Mutating an antibody Fv against a RidA family protein

The target was a RidA family protein from Pseudomonadota: MPKILVHSSQAPVTGFTDHSKPSPLAQAIRAGDMLYVSGQGPLDPATREVIEGGIAEQTRQTLSNLRAILEAGGASLAQVVNMRVCLRDTADFPAFNEAFRDFMDGEKVTRTCTGGTPHRKGVRVEIDCVAYLG

The starting Fv, numbered sequentially along each chain, was: VH: EVQLVESGGGLIQPGGSLRLSCAASGLTLRNNQMHWVRQAPGKGLEWVSVLFKSGRSVYADSVKGRFTISRNNSKNTLYLQMNSLRAEDTAIYYCARGKNGILDSWGQGTLVTVSS VL: DIQMTQSPSSVSASVGDRVTITCRASQGISYGLAWYQQKPGKAPQLLIYAASTLQSGVPPRFSGSGSGTDFTLTITSLQPEDFASYYCQQYFQGDNLTFGGGTKVEIK

Here is the predicted structure of the unmutated complex.
């Protein structure tokens, strides 16, 4: 079953790097009925910079970026089965979770939320996901 | 069987506005991503816009800010509102159902002519 | 935007000929490539997706190959109904589709 790379023009370019070398990442990969989406942060898709604002605004932007990638890959938020969340500061969890609940608007997923250090300066949340298309 | 029927094309002067319709049967627009694609006379295909199931839309740079894709789910009809029309917008406009960006069902198109 | 360069722009051929059409992407698009056939005065019809998978109902004389940047559509024994225009289209960016310029296959 081949890996099929997927990209959204409406989500931030991931991974960036030295222009002379290819990125090791795809925004997403489709394998059969599954779509695997690389971790997204709260980057503005147009400027490719971390947005201003706290955890609630960053959560909404991060989920918006995931949604754009999911839809470009033929999926939707309703088809997401799993998300992994990294919070820079676990004290942000209540505000993060409220924004997450509002954005998902009743869609249910399995989720792990842990503390950690997203690699990009200023990023308070990073999320990846897996969707089932079958 | 999926059927897509475009209408609303015609002759319009530059700067004018026109609204295209695409009536769908055999599929529910709420559950499908839909596209507009155009073809200038004697020329190739050019993608115009997509409307995703969520209602989120994306546009080609050539039409961004002038065209709006939308739908009415109760009428099962897709629309393309075209404003500030230019001569280069002259084309046959097709609606199409997308499946992961693969356009597997097409209407027969409606001609829009923009000239003075 | 991902530019799709299609070659040749036209080809004259006879029934029974093998026809090869190429499509090159300006950047890697994995297997995100579809081929369409458009007969005169008609809407396009999907022939091939994922670079090499035939759409249901497409005759086996059509085949597609390639990945990354270089793709080929082959018709192994041209039939009268195959005289048409052919377009490649990338959907690696599923929210920003682009088409090749087309190849017109004409009767010699």
């Amino acid at each position: 079953m081949p890996k099929i790379l997927v990209h959204s023009s409406q989500a931030p370019v991931t991974g960036f790097t030295d222009h002379s070398k290819p990125s090791p990442l795809a925004q997403a990969i489709r394998a059969g009925d599954m779509l695997y989406v690389s971790g997204q942060g709260p980057l503005d898709p147009a400027t490719r910079e971390v947005i201003e604002g706290g955890i609630a605004e960053q959560t909404r932007q991060t989920l918006s970026n995931l949604r754009a990638i999911l839809e470009a890959g033929g999926a939707s938020l309703a088809q997401v089965v799993n998300m992994r969340v990294c919070l820079r500061d676990t004290a942000d969890f209540p505000a993060f979770n409220e924004a997450f609940r509002d954005f998902m608007d009743g869609e249910k997923v399995t989720r792990t939320c842990t503390g950690g250090t997203p690699h990009r300066k200023g990023v308070r949340v990073e999320i990846d996901c897996v969707a089932y298309l079958g | 069987e999926v059927q897509l029927v475009e209408s609303g094309g015609g002759l319009i002067q530059p700067g004018g506005s026109l609204r295209l319709s695409c009536a769908a049967s055999g599929l529910t627009l709420r559950n499908n991503q839909m596209h507009w694609v155009r073809q200038a006379p004697g020329k190739g295909l050019e993608w115009v816009s997509v409307l995703f199931k969520s209602g989120r839309s994306v546009y080609a740079d050539s039409v961004k800010g002038r065209f709006t894709i939308s739908r009415n789910n109760s009428k099962n009809t897709l629309y393309l509102q075209m404003n500030s029309l230019r001569a280069e917008d002259t084309a046959i406009y097709y609606c199409a159902r997308g499946k992961n960006g693969i356009l597997d069902s097409w209407g027969q198109g409606t001609l829009v002519t923009v000239s003075s | 935007d991902i530019q799709m360069t299609q070659s040749p722009s036209s080809v004259s051929a006879s029934v029974g000929d093998r026809v090869t059409i190429t499509c090159r992407a300006s950047q890697g698009i994995s297997y995100g490539l579809a081929w369409y056939q458009q007969k005169p005065g008609k809407a396009p019809q999907l022939l091939i997706y994922a670079a090499s998978t035939l759409q249901s109902g497409v005759p086996p004389r059509f085949s597609g190959s390639g990945s990354g940047t270089d793709f080929t559509l082959t018709i192994t024994s041209l039939q009268p109904e195959d005289f048409a225009s052919y377009y490649c289209q990338q959907y690696f960016q599923g929210d920003n589709l682009t088409f090749g310029g087309g190849t017109k296959v004409e009767i010699k």

All structures and binding outcomes here were computed, and none was measured.

The first mutant, VH Phe52 to Leu with VL Gly94 to Asp, came out far behind the starting design in the prediction. Phe52 had packed against the target's helical Glu71, and Gly94 had hydrogen-bonded backbone to backbone with target His7. No reliable pose emerged, perhaps because leucine covers less surface or aspartate crowded the backbone pairing.

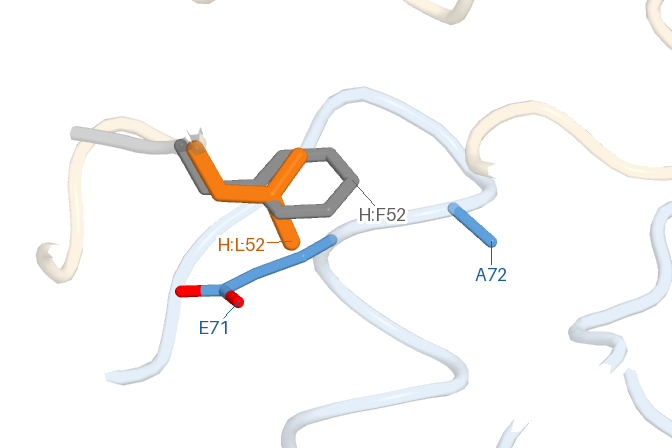
VH Phe52 to Leu near target Glu71 and Ala72, with the old side chain gray, the new one orange and target residues blue. Dashes in these pictures mark polar contacts in a single prediction; some don't hold up in repeat predictions, and the text doesn't count them.

VL Ser30 to Val with VL Phe92 to Tyr gave a much poorer predicted binder. Ser30 had hydrogen-bonded to the backbone of target Leu5, which valine's side chain cannot do, while Phe92 had lain along target Leu5, Val6 and His7. With the placement uncertain, neither mutation could be singled out.

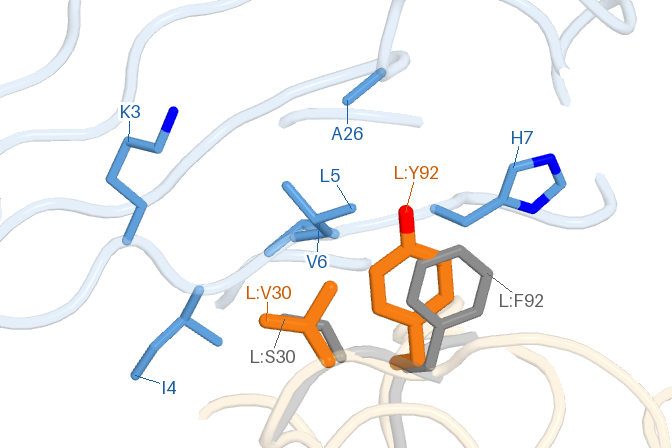
VL Phe92 to Tyr and Ser30 to Val beside target Lys3 through His7.

VH Phe52 to Met with VL Ser30 to Thr scored far below the incumbent, still the starting design. Methionine gave up the flat ring against target Glu71, and threonine kept a hydroxyl but added a branch beside target Leu5. Shape may have mattered, though the model settled on no pose.

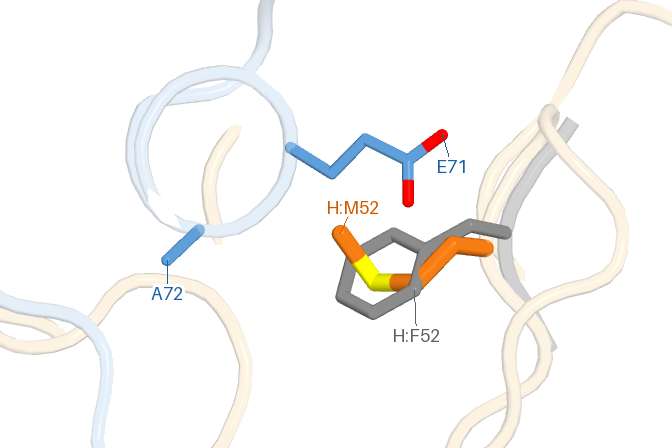
VH Phe52 to Met near target Glu71 and Ala72.

Combining VH Gly101 to Leu with VL Gln93 to Tyr was predicted to destabilize the complex greatly. Gly101 had made no lasting contact, whereas Gln93 had packed against and hydrogen-bonded to target His7. Either larger side chain might have disturbed the fit, which could not be modelled confidently.

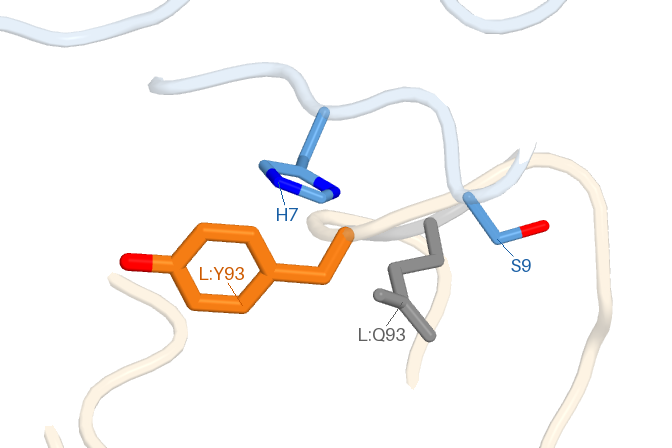
VL Gln93 to Tyr near target His7 and Ser9.

VH Asn100 to Arg with VL Gly94 to Tyr came out far behind in the prediction, without a dependable pose. Asn100 had rested on target Gly73 and Gly74, hydrogen-bonding to the latter's backbone. Both mutations put bulk where the binder had closely approached the target's main chain, a plausible source of clashes.

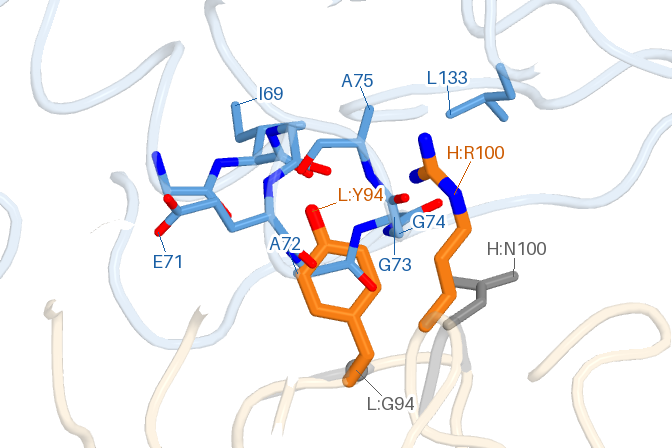
VH Asn100 to Arg and VL Gly94 to Tyr, with target Ala68 through Ala75.

VH Gln33 to His with VL Phe92 to Tyr scored above the incumbent and replaced it. Gln33 had only grazed target Glu71 and Gly74. His33 packed on Gly74 and hydrogen-bonded to the backbone of Ala75, as suits a polar ring beside a loop with little side-chain cover. Tyr92 kept phenylalanine's packing and its backbone bond to target His7, although VL Gln93 lost its own hydrogen bond there. The mutations shared the credit, and tyrosine's acceptance here cast suspicion on VL Val30 in the second mutant.

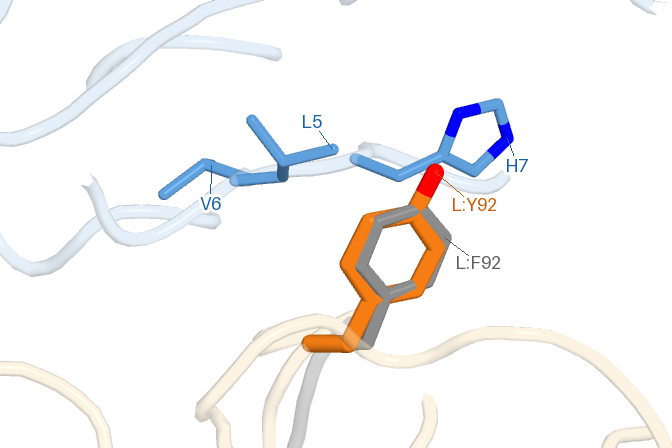
VL Phe92 to Tyr along target Leu5, Val6 and His7.

On this new background, VH Ser54 to Lys with VH Gly101 to Asp made a far poorer predicted binder, with no trustworthy placement. Ser54 had hydrogen-bonded to target Glu71. Lysine offered a complementary charge but may have been too long, and aspartate added a charge where glycine had made no regular contact.

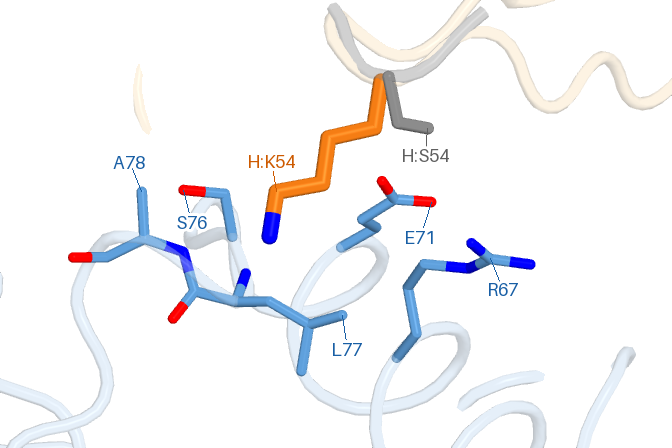
VH Ser54 to Lys near target Arg67, Glu71 and Ser76.

VH Phe52 to Lys with VH Asn100 to Glu was predicted to destabilize the complex severely. Phe52 had packed on target Glu71, while Asn100 now only brushed target Arg30 and Gly74. Both new charges had potential partners, yet no convincing pose formed, suggesting that opposite charges alone were not enough.

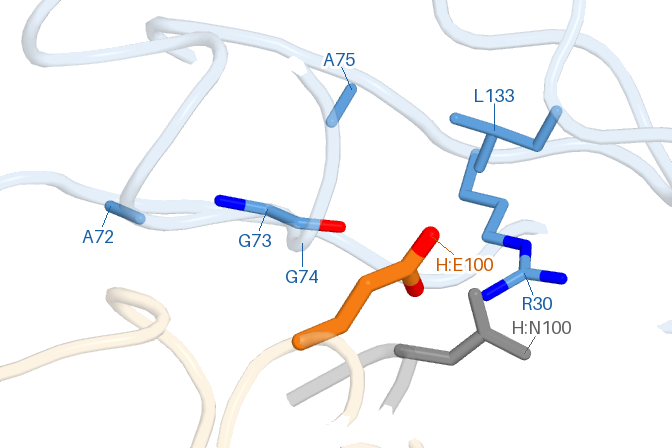
VH Asn100 to Glu near target Arg30, Gly73 and Gly74.

VL Ser30 to Asp with VL Gly32 to Thr scored far below the incumbent, its pose unresolved. Ser30 had been hydrogen-bonding to the backbone of target Lys3 and Leu5, and Gly32 had skimmed target Ile4. Aspartate cannot normally donate a side-chain hydrogen bond, and threonine may have lacked room.

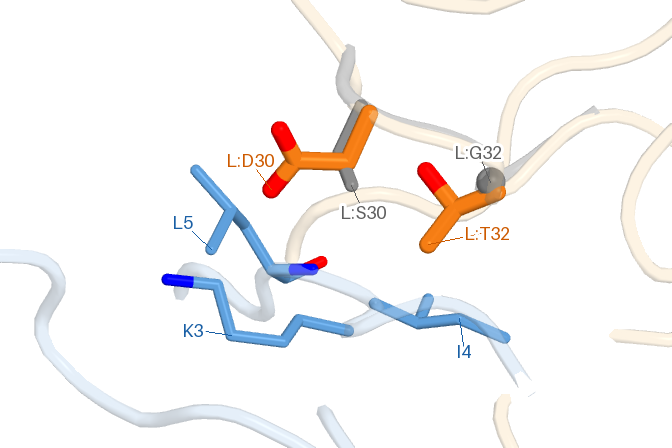
VL Ser30 to Asp and Gly32 to Thr beside target Lys3, Ile4 and Leu5.

The prediction put VL Ser30 to Val with VL Asp95 to Glu far behind, and its pose was unreliable. Asp95 had hydrogen-bonded to target Ser8 and Ser9, including the Ser9 backbone, and packed against Ser8 and Ala72. Glutamate's extra carbon may have overshot this network, while valine again removed the serine hydroxyl.

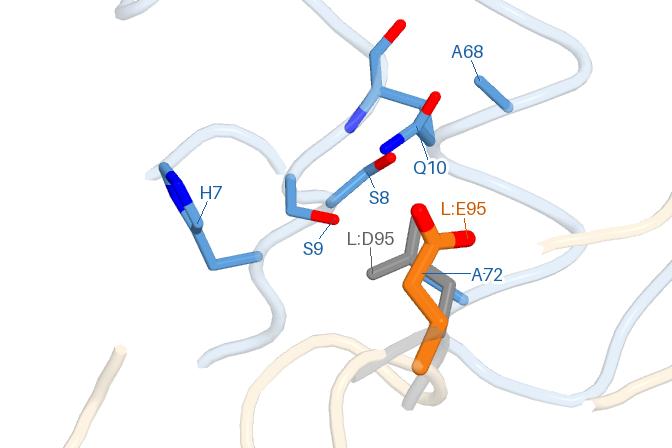
VL Asp95 to Glu near target Ser8, Ser9 and Ala72.

VL Gln93 to Asp with VL Asp95 to Trp was a much poorer predicted binder. The first shortened a side chain that had packed on target His7, and the second replaced the target serines' compact partner with a large ring. Either could explain the lack of a credible pose.

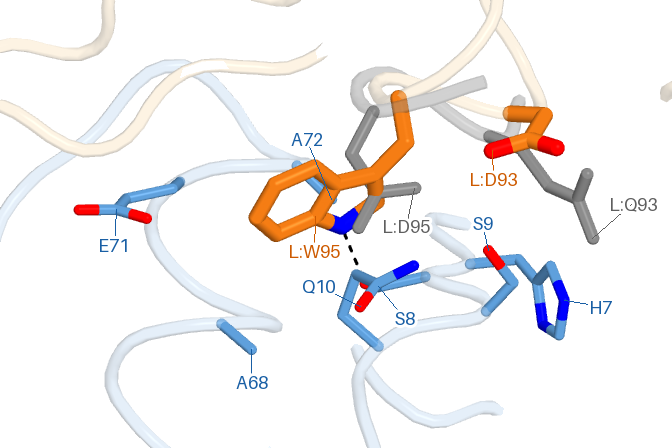
VL Asp95 to Trp and Gln93 to Asp near target His7, Ser8 and Ser9.

VH Val58 to Tyr with VL Ser30 to Asp also scored far below the incumbent. Val58 had packed against target Gln10, where tyrosine may have been too large, and aspartate again displaced the hydroxyl facing the target's strand. No firm placement was available to separate these effects.

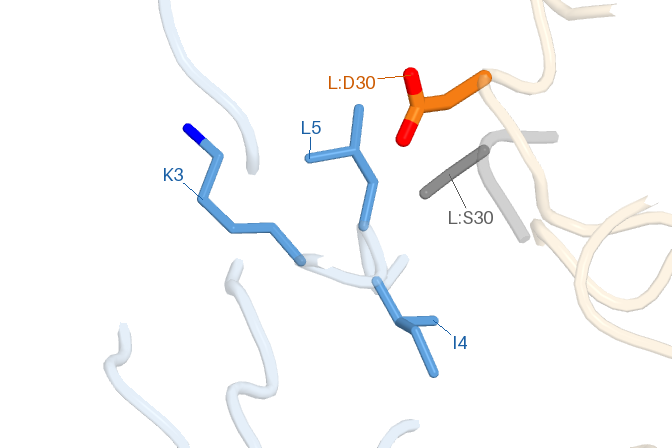
VL Ser30 to Asp beside target Lys3, Ile4 and Leu5.

A large destabilization was predicted for VH Asn100 to Lys with VL Asp95 to Glu, which had no settled pose. Asn100 had been close to target Arg30, which might repel lysine, and glutamate again lengthened the partner of target Ser8 and Ser9.

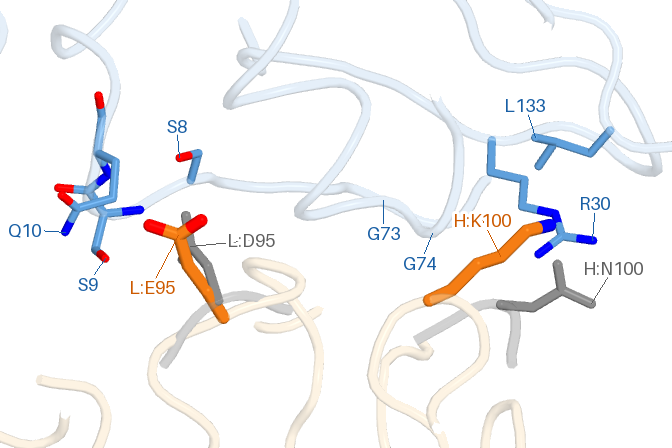
VL Asp95 to Glu and VH Asn100 to Lys, with target Ser8, Ser9, Arg30 and Gly74.

Reverting VH His33 to Gln while changing VL Gln93 to Tyr came out far behind in the prediction. This removed the ring contacting target Gly74 and Ala75 and enlarged the side chain beside target His7. The pose was uncertain, and the second mutation prevented a clean test of histidine.

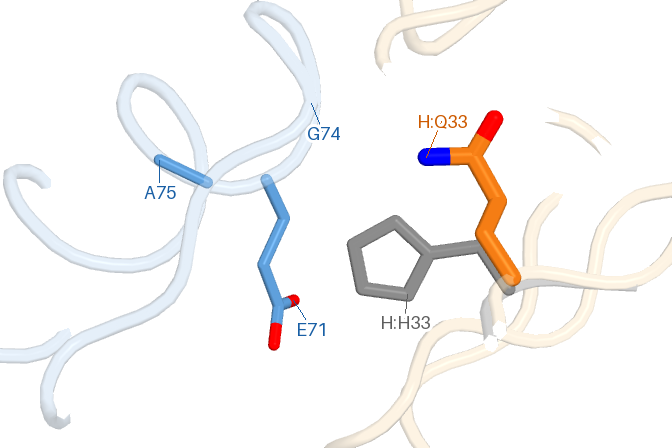
VH His33 to Gln near target Glu71, Gly74 and Ala75.

VH Gly98 to Glu with VH Gly101 to Leu was predicted to stabilize the complex and became the incumbent. Neither glycine had held a steady contact. Glu98 only grazed target Gly74, but Leu101 packed against target Ile4, Val6, Arg30 and Gly73, apparently covering a largely nonpolar patch. VH His33 gained a hydrogen bond to the target's Glu71 backbone, and VH Lys53 gained bonds to its Gly74 backbone and Gln79. VL Ser30 lost its bond to target Leu5, and VL Tyr31 its packing on Ile4. Leucine was never tested alone, but its acceptance here suggested that VL Tyr93 had hurt the fourth mutant.

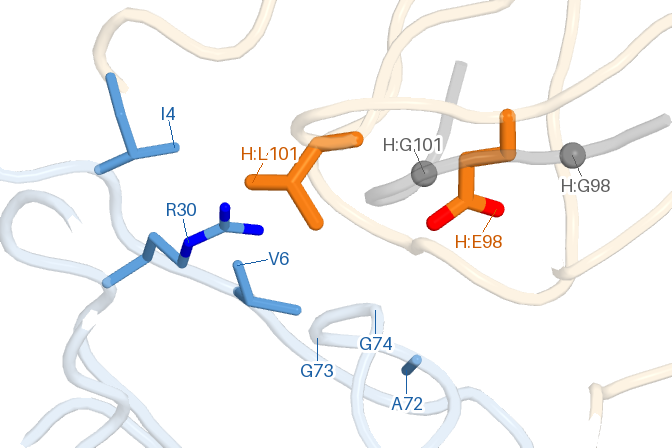
VH Gly101 to Leu and Gly98 to Glu, with target Ile4, Val6, Arg30, Gly73 and Gly74.

This mutant, carrying VH His33, Glu98 and Leu101 and VL Tyr92, was the best overall. It had a confidently modelled interface and was a far better predicted binder than the start.

Its sequence was: VH: EVQLVESGGGLIQPGGSLRLSCAASGLTLRNNHMHWVRQAPGKGLEWVSVLFKSGRSVYADSVKGRFTISRNNSKNTLYLQMNSLRAEDTAIYYCAREKNLILDSWGQGTLVTVSS VL: DIQMTQSPSSVSASVGDRVTITCRASQGISYGLAWYQQKPGKAPQLLIYAASTLQSGVPPRFSGSGSGTDFTLTITSLQPEDFASYYCQQYYQGDNLTFGGGTKVEIK

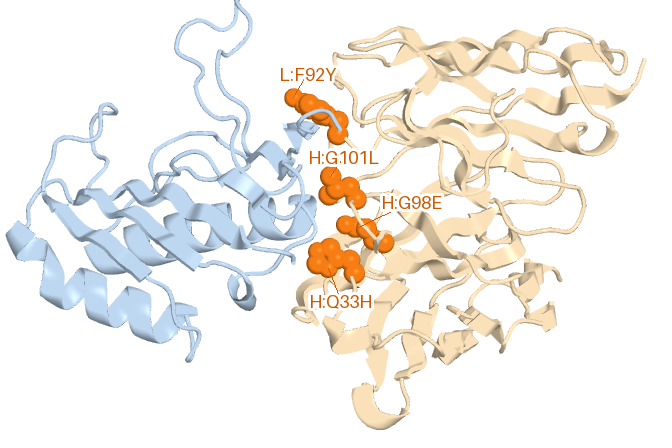
The final complex, with the target pale blue, the binder pale orange and side chains differing from the start as orange spheres.

Along the target's N-terminal strand and following loop, the predictions favored an aromatic VL Tyr92 against Leu5 and His7, a small VL Ser30 against Leu5, VL Gly94 pairing with the His7 backbone, and a short acidic VL Asp95 for Ser8 and Ser9. At target Glu71 they favored a ring, a hydroxyl and a salt bridge, from VH Phe52, Ser54 and Arg56. The loop around target Gly74 suited hydrogen-bond donors, VH His33 and Lys53. The patch at target Ile4 and Val6 suited hydrophobic VH Leu101, with neutral VH Asn100 bonding to Arg30.

The predictions argued against replacing VH Phe52 or VL Ser30, enlarging VL Gly94 or Asp95, placing tyrosine at VL 93, or charging VH 100. Because every mutant carried two mutations, these cautions remained inferences.